A nanobody for the J domain of yeast DnaJ-like protein 1

Target, from Saccharomyces cerevisiae: DTEYYDLLGVSTTASSIEIKKAYRKKSIQEHPDKNPNDPTATERFQAISEAYQVLGDDDLRAKYDKYGRK

Starting nanobody: QVQLQESGGGLVQPGGSLRLSCAASGFTFSYRVMRWYRQAPGEEREFVAFIIIRIGLTNYADSVKGRFTISRDNGKNTLYLQMNSLKPEDTAVYFCVAKGVDGSDSWGQGTQVTVSS

Folding the sequences together gives this model.
């Protein structure tokens, strides 16, 4: 399952530093303020944020990678 | 601002059940990773369960797997923890926790669960 990695545009082996950098880049690019005429901008921004909530936390990332689904 | 209010704690006999609730506001609930933690007296806070609200993906601490179920109601912005087959070892203050968009955690005030005969 690589959905969150795909959303951030990083490898599944990305370091914590790479993940943080990717999140910063994606959040700027997809911010609703930068995309005022796009009705899907808020939803995409929130999806990117959700990915970082998981991948940006070492414990949550480990749980997502190993056993994250019911 | 993020607000989390737990409820549903109480005194219960071993083998009993409780359902905890966490009313959430101040953020978009459907795009959050939400968790339950617990803390017994003199102990560190212990992970219990998480749910990725949007997709329903869940994970549990081994100590509660098969006994506890994390769930949510998006229409009510409410997180739940169904606790079955309770043991004295489950006695703790249970906290609702929301992961922030910046990686920080927001914690509720907690609700006491006491399992005693």
């Amino acid at each position: 399952d690589t959905e969150y990695y795909d959303l951030l545009g990083v490898s599944t082996t990305a370091s914590s530093i790479e993940i943080k950098k990717a999140y910063r880049k994606k959040s700027i690019q997809e911010h609703p303020d930068k995309n005022p005429n796009d009705p899907t901008a808020t939803e995409r921004f929130q999806a990117i944020s959700e990915a970082y909530q998981v991948l940006g936390d070492d414990d949550l990332r480990a749980k997502y990678d190993k056993y994250g689904r019911k | 601002q993020v607000q989390l209010q737990e409820s549903g704690g109480g005194l219960v006999q071993p083998g009993g059940s409780l359902r905890l609730s966490c009313a959430a506001s101040g953020f978009t609930f459907s795009y959050r990773v939400m968790r339950w933690y617990r803390q017994a007296p003199g102990e560190e806070r212990e992970f219990v369960a998480f749910i990725i609200i949007r997709i329903g993906l869940t994970n549990y601490a081994d100590s509660v797997k098969g006994r506890f179920t994390i769930s949510r109601d998006n229409g009510k912005n409410t997180l739940y923890l169904q606790m079955n087959s309770l043991k004295p070892e489950d006695t703790a203050v249970y906290f609702c926790v929301a992961k922030g968009v910046d990686g920080s955690d927001s914690w509720g005030q907690g609700t006491q669960v006491t399992v005693s005969s």

The site is mostly helical. It includes the target's acidic Glu3, Glu50 and Asp57, polar Gln46 and Gln53, basic Arg24 and Lys63, nonpolar Val54 and Leu60, and several tyrosines. Numbering runs sequentially along each chain, without an antibody scheme. All structures and binding changes are computed, and none is confirmed by measurement. Each mutant carries replacements in the binder and is compared with the reference, the best design so far.

Is Phe50→Ile good or bad for binding? Very bad, by prediction. In the starting design, this CDR2 ring rests against target Leu60 and Lys63, while the mutant has no reliable bound arrangement. The smaller, branched isoleucine probably cannot cover that surface.

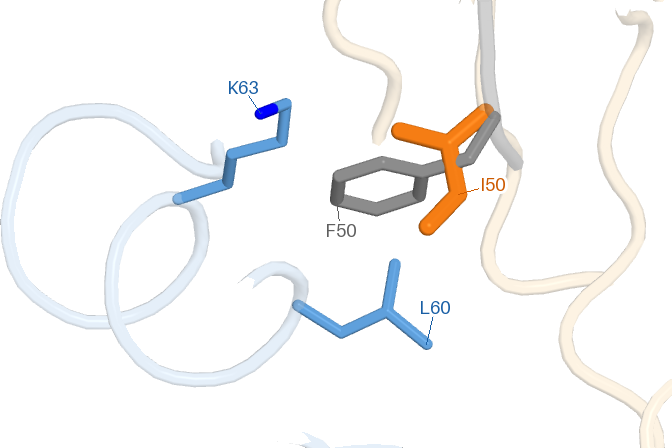
Phe50→Ile is overlaid on the earlier pose, with the old side chain gray, the new one orange, and target Leu60 and Lys63 blue. Only one of the repeated predictions is pictured each time, with dashes for its possible hydrogen bonds; the text goes by what most predictions agree on, which may be fewer bonds.

Where does the mutant with Tyr31→Phe, Thr58→Ile and Ser104→Gly land relative to the reference? Above it in predicted binding, so all three replacements carry forward. Without its hydroxyl, CDR1 residue 31 still meets target Gln46 and Ala47, keeps its backbone hydrogen bond to Gln53, and adds contact with Glu50. Binder positions 58 and 104 make no steady contact before or after. Elsewhere, binder Lys99 reaches target Leu60, binder Phe47 leaves target Lys63, and binder Val101 loses a backbone hydrogen bond to target Tyr23. No single replacement can take the credit.

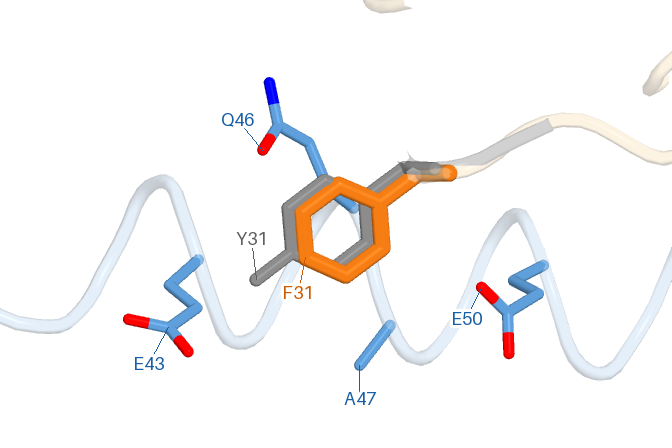
Tyr31→Phe is shown with target Glu43, Gln46, Ala47 and Glu50.

With Arg32→Thr, Arg54→Met and Leu57→Ile, does the binder become less sticky? Yes, far less in the prediction, and its placement becomes uncertain. In the reference's CDR2, Arg54 forms salt bridges with target Glu3 and Glu50, and Leu57 lies against target Tyr64 and Tyr67. Binder Arg32 only grazes target Gln53. Losing the salt bridges is a plausible cause, though the other replacements may contribute.

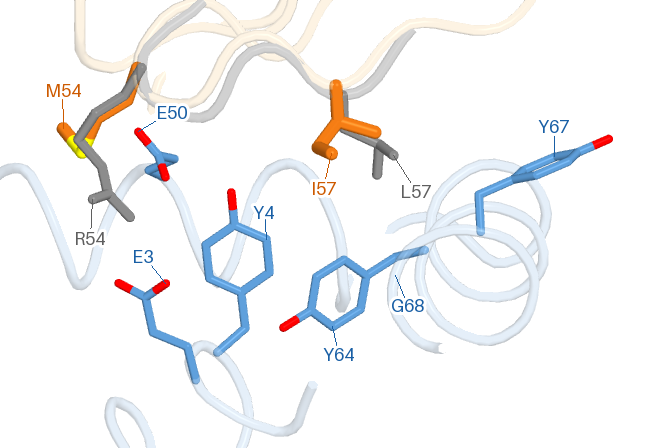
Arg54→Met and Leu57→Ile are overlaid on the earlier pose near target Glu3, Glu50, Tyr64 and Tyr67.

Is Ile52→Leu expected to keep, gain or lose binding? It is likely to lose binding. This CDR2 residue stays on target Val54 but trades target Glu50 for Tyr4, and binder Val101 loses contact with target Ser49. The two side chains are equal in size, so the position of the branch seems to matter.

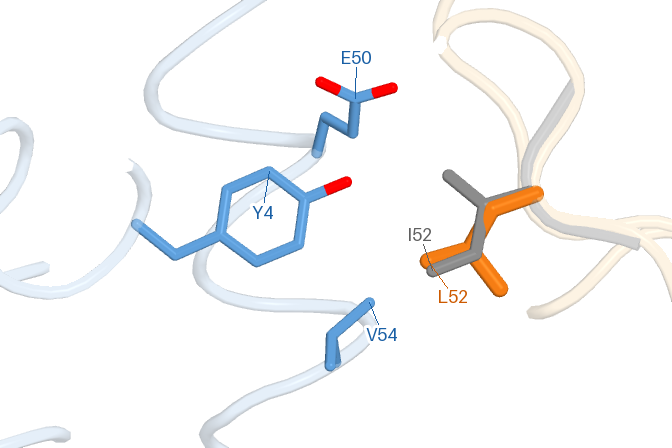
Ile52→Leu is shown with target Tyr4, Glu50 and Val54.

True or false: with Phe31→Met, the binder no longer binds as well as the reference? True, it is predicted to bind far less well. The ring lies across target Gln46, Ala47 and Glu50, and with methionine no convincing complex emerges. A flexible chain may be a poor substitute for the flat face that tyrosine and phenylalanine share.

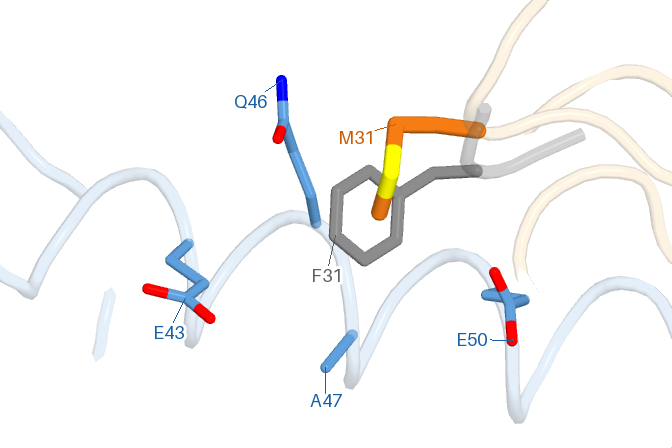
Phe31→Met is shown with target Glu43, Gln46, Ala47 and Glu50.

Ser30→Arg, Ile52→Tyr and Arg54→Lys together would impair recognition of the target. True? True, predicted recognition falls sharply, leaving no dependable pose. Binder Ser30 only brushes target Glu50, binder Ile52 fits against target Glu50 and Val54, and binder Arg54 supplies its salt bridges. Added bulk and altered charge geometry around that glutamate could both hurt, but their effects cannot be separated here.

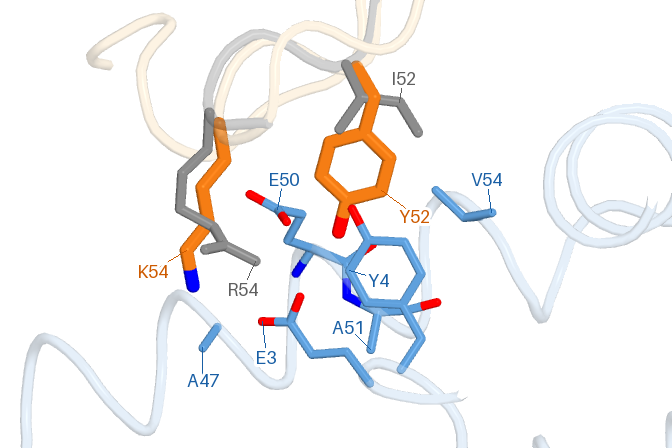
Ile52→Tyr and Arg54→Lys are overlaid on the earlier pose near target Glu3, Tyr4, Glu50 and Val54.

Are Phe31→Ile, Arg32→Leu and Leu57→Val together good or bad for binding? Very bad, as modelled, and the new contacts are uncertain. The mutant gives up the ring on target Gln46, Ala47 and Glu50, removes a charge near target Gln53, and shortens the side chain on target Tyr64 and Tyr67. Ring loss would fit the methionine result, but is not isolated.

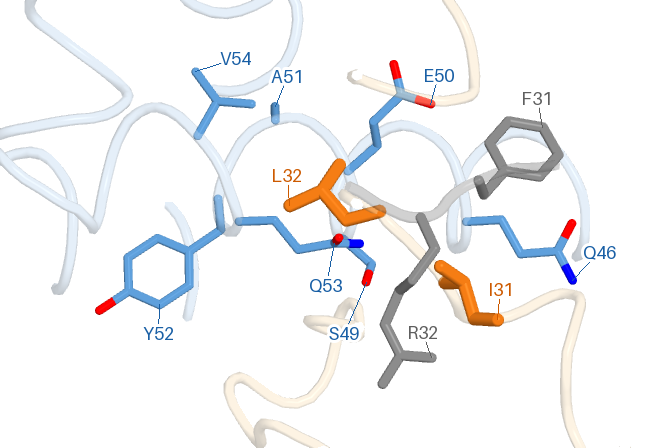
Phe31→Ile and Arg32→Leu are overlaid on the earlier pose near target Gln46, Glu50 and Gln53.

Where does Arg54→Asn land relative to the reference? Far below it in predicted binding, with no trustworthy placement. Asparagine is short and neutral, so it presumably cannot replace arginine's salt bridges to target Glu3 and Glu50.

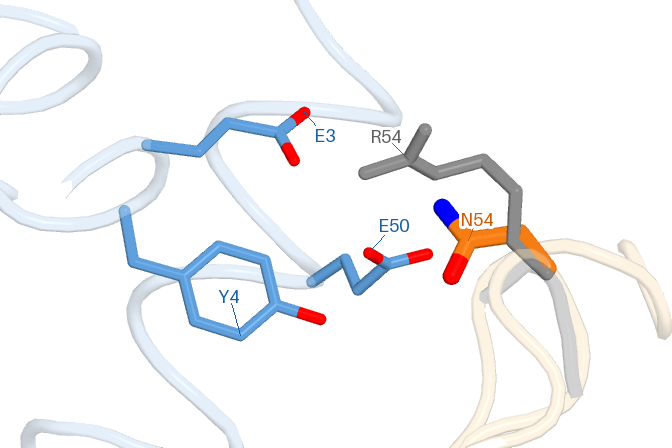
Arg54→Asn is overlaid on the earlier pose near target Glu3, Tyr4 and Glu50.

With Arg54→Met alone, does the binder become less sticky? Yes, it is computed to be much less sticky, and its pose is unresolved. Methionine offers a long chain that might lie along target Glu50, but no charge, suggesting that nonpolar contact is not enough. This replacement alone could account for the loss in the earlier mutant containing it.

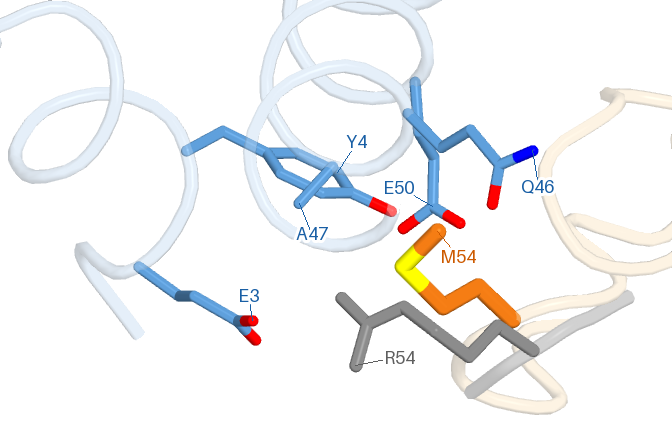
Arg54→Met is overlaid on the earlier pose near target Glu3, Tyr4 and Glu50.

Is Asp102→Glu expected to keep, gain or lose binding? It is likely to gain binding, and becomes the reference. The CDR3 aspartate hardly reaches target Tyr23, whereas glutamate rests against it and forms a salt bridge with target Arg24. The charge is unchanged, so the benefit probably comes from the reach of one extra methylene.

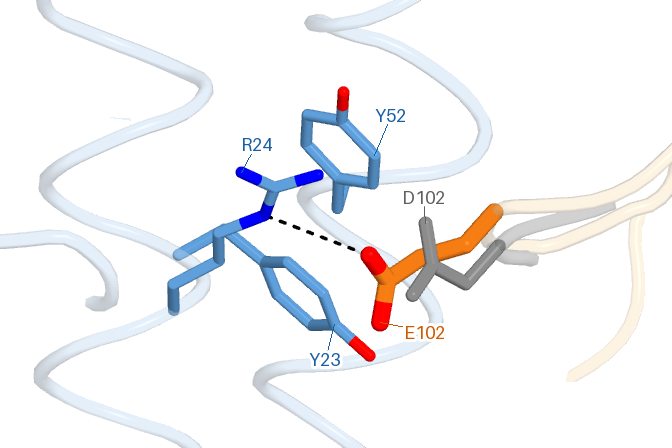
Asp102→Glu is shown with target Tyr23, Arg24 and Tyr52.

True or false: with Thr28→Tyr, the binder no longer binds as well as the reference? False, it is predicted to bind better, and the replacement is kept. The CDR1 threonine touches and hydrogen-bonds to target Gln46. Tyrosine gives up that bond but spans target Thr42 and Gln46, while binder Ile55 gains contact with target Tyr64. Broader packing appears to outweigh the lost bond.

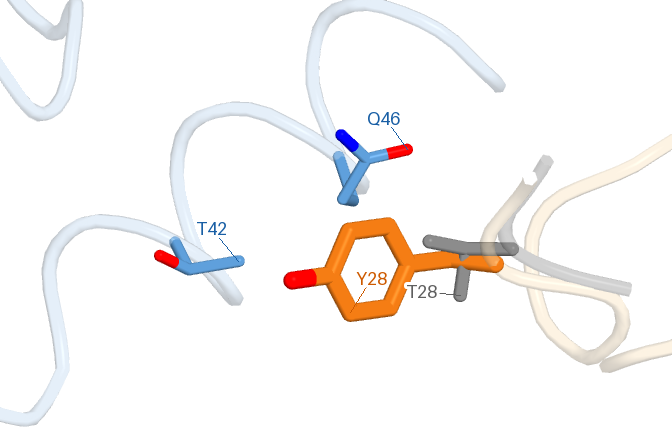
Thr28→Tyr is shown with target Thr42 and Gln46.

Arg54→Lys alone would impair recognition of the target. True? True, the predicted loss is large, and no clear bound arrangement remains. Lysine keeps the positive charge, so charge alone seems insufficient. Arginine's longer reach and broad guanidinium group may be what lets it engage target Glu3 and Glu50 together.

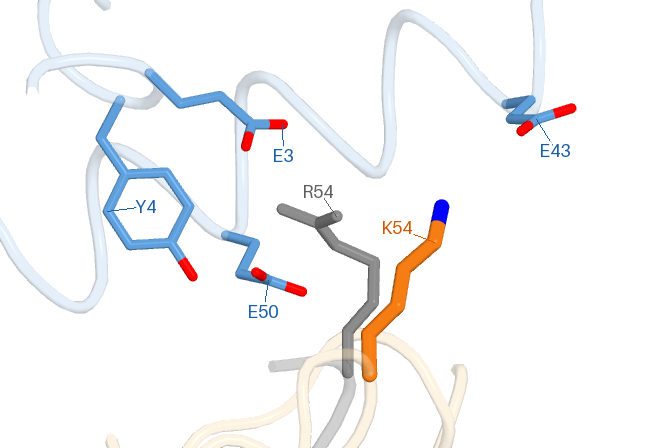
Arg54→Lys is shown with target Glu3, Tyr4, Glu43 and Glu50.

Is Asn59→Asp good or bad for binding? Neither, by prediction, so the reference keeps asparagine. Both side chains at this CDR2 position touch target Lys63, and aspartate adds a salt bridge to it. The cost of drawing charged groups away from water may cancel the attraction.

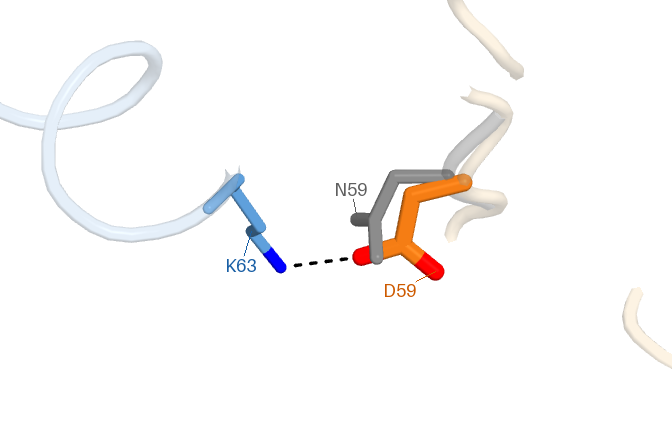
Asn59→Asp is shown with target Lys63.

Where does Lys99→Thr land relative to the reference? Far below it in computed binding. The CDR3 lysine runs along target Gln53, Asp57 and Leu60 and pairs its charge with Asp57. Threonine retains only the Gln53 contact, probably because it is short and neutral. Binder Ile55 also leaves target Tyr4 and Tyr64, and a new contact between binder Leu57 and target Gly68 does not compensate.

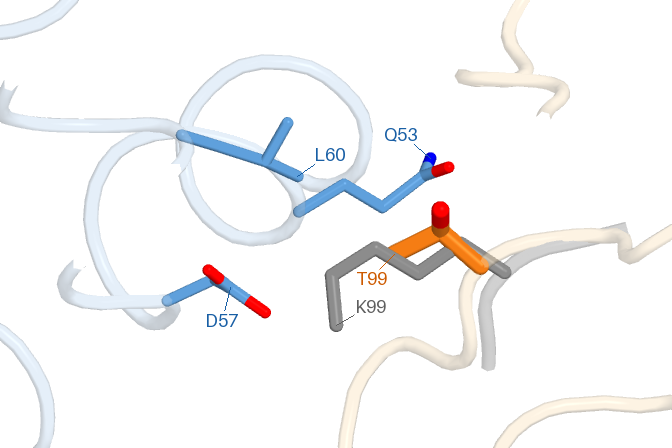
Lys99→Thr is shown with target Gln53, Asp57 and Leu60.

With Val33→Trp, does the binder become less sticky? Yes, much less as modelled, and it cannot be placed reliably. The CDR1 valine touches target Leu60 while its backbone hydrogen-bonds to target Gln53. So close an approach probably leaves no room for tryptophan.

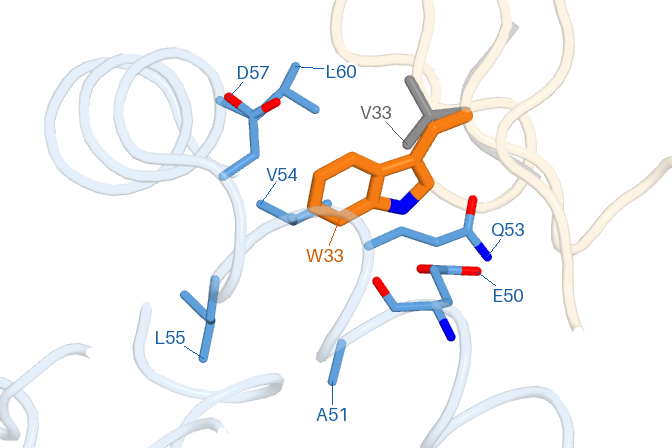
Val33→Trp is overlaid on the earlier pose near target Gln53, Val54, Asp57 and Leu60.

Is Phe50→Trp expected to keep, gain or lose binding? It is likely to keep it, and the reference stays unchanged. Tryptophan covers target Leu60 and Lys63 as phenylalanine does. Binder Ile52 gains contact with target Leu60, and binder Asn59 exchanges packing against target Lys63 for a hydrogen bond. Set beside the isoleucine result, this suggests that the position needs an aromatic face and tolerates a larger one.

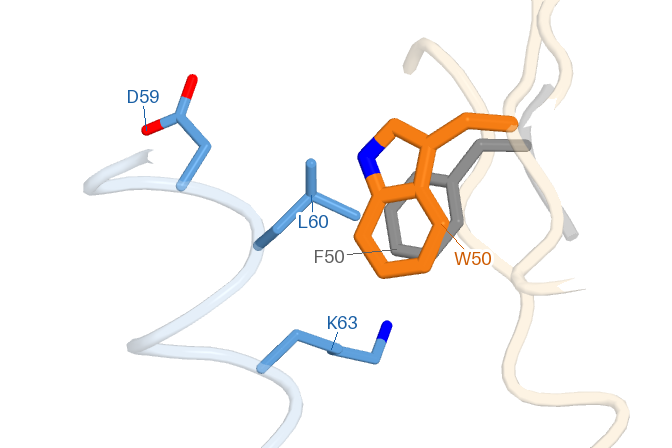
Phe50→Trp is shown with target Asp59, Leu60 and Lys63.

The best design overall carries Thr28→Tyr, Tyr31→Phe, Thr58→Ile, Asp102→Glu and Ser104→Gly. It is predicted to bind far better than the start, with a confidently modelled interface.

Final nanobody: QVQLQESGGGLVQPGGSLRLSCAASGFYFSFRVMRWYRQAPGEEREFVAFIIIRIGLINYADSVKGRFTISRDNGKNTLYLQMNSLKPEDTAVYFCVAKGVEGGDSWGQGTQVTVSS

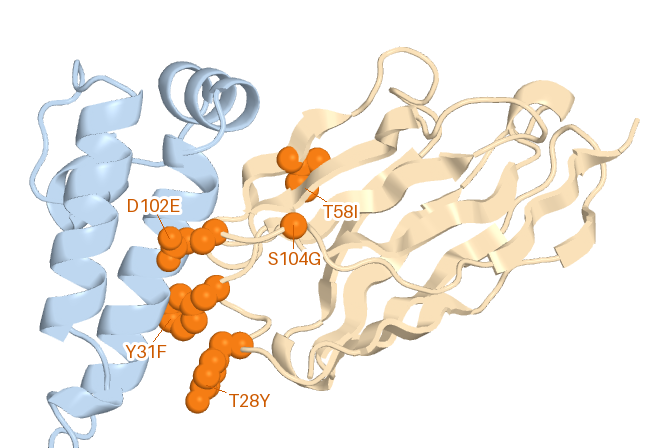
The final complex shows the target in pale blue and the binder in pale orange, with side chains that differ from the start as orange spheres.

What does this target want from a binder? The predictions favor long, positive side chains facing its acids: arginine at binder position 54 for target Glu3 and Glu50, and lysine at 99 for target Asp57, which also pairs with binder Arg35 in the final model. They favor aromatic faces on its helices: tyrosine at 28 over target Thr42 and Gln46, phenylalanine at 31 over target Gln46 and Ala47, and phenylalanine or tryptophan at 50 over target Leu60 and Lys63.

They also favor compact valine at 33 and isoleucine at 52, with the binder backbone at 31 and 33 bonded to target Gln53. Glutamate suits position 102 beside target Tyr23, although its salt bridge to target Arg24 is absent from the final model. The predictions argue against losing the rings at 31 and 50, crowding 33, moving the branch at 52, shortening 99, or replacing Arg54, even with lysine.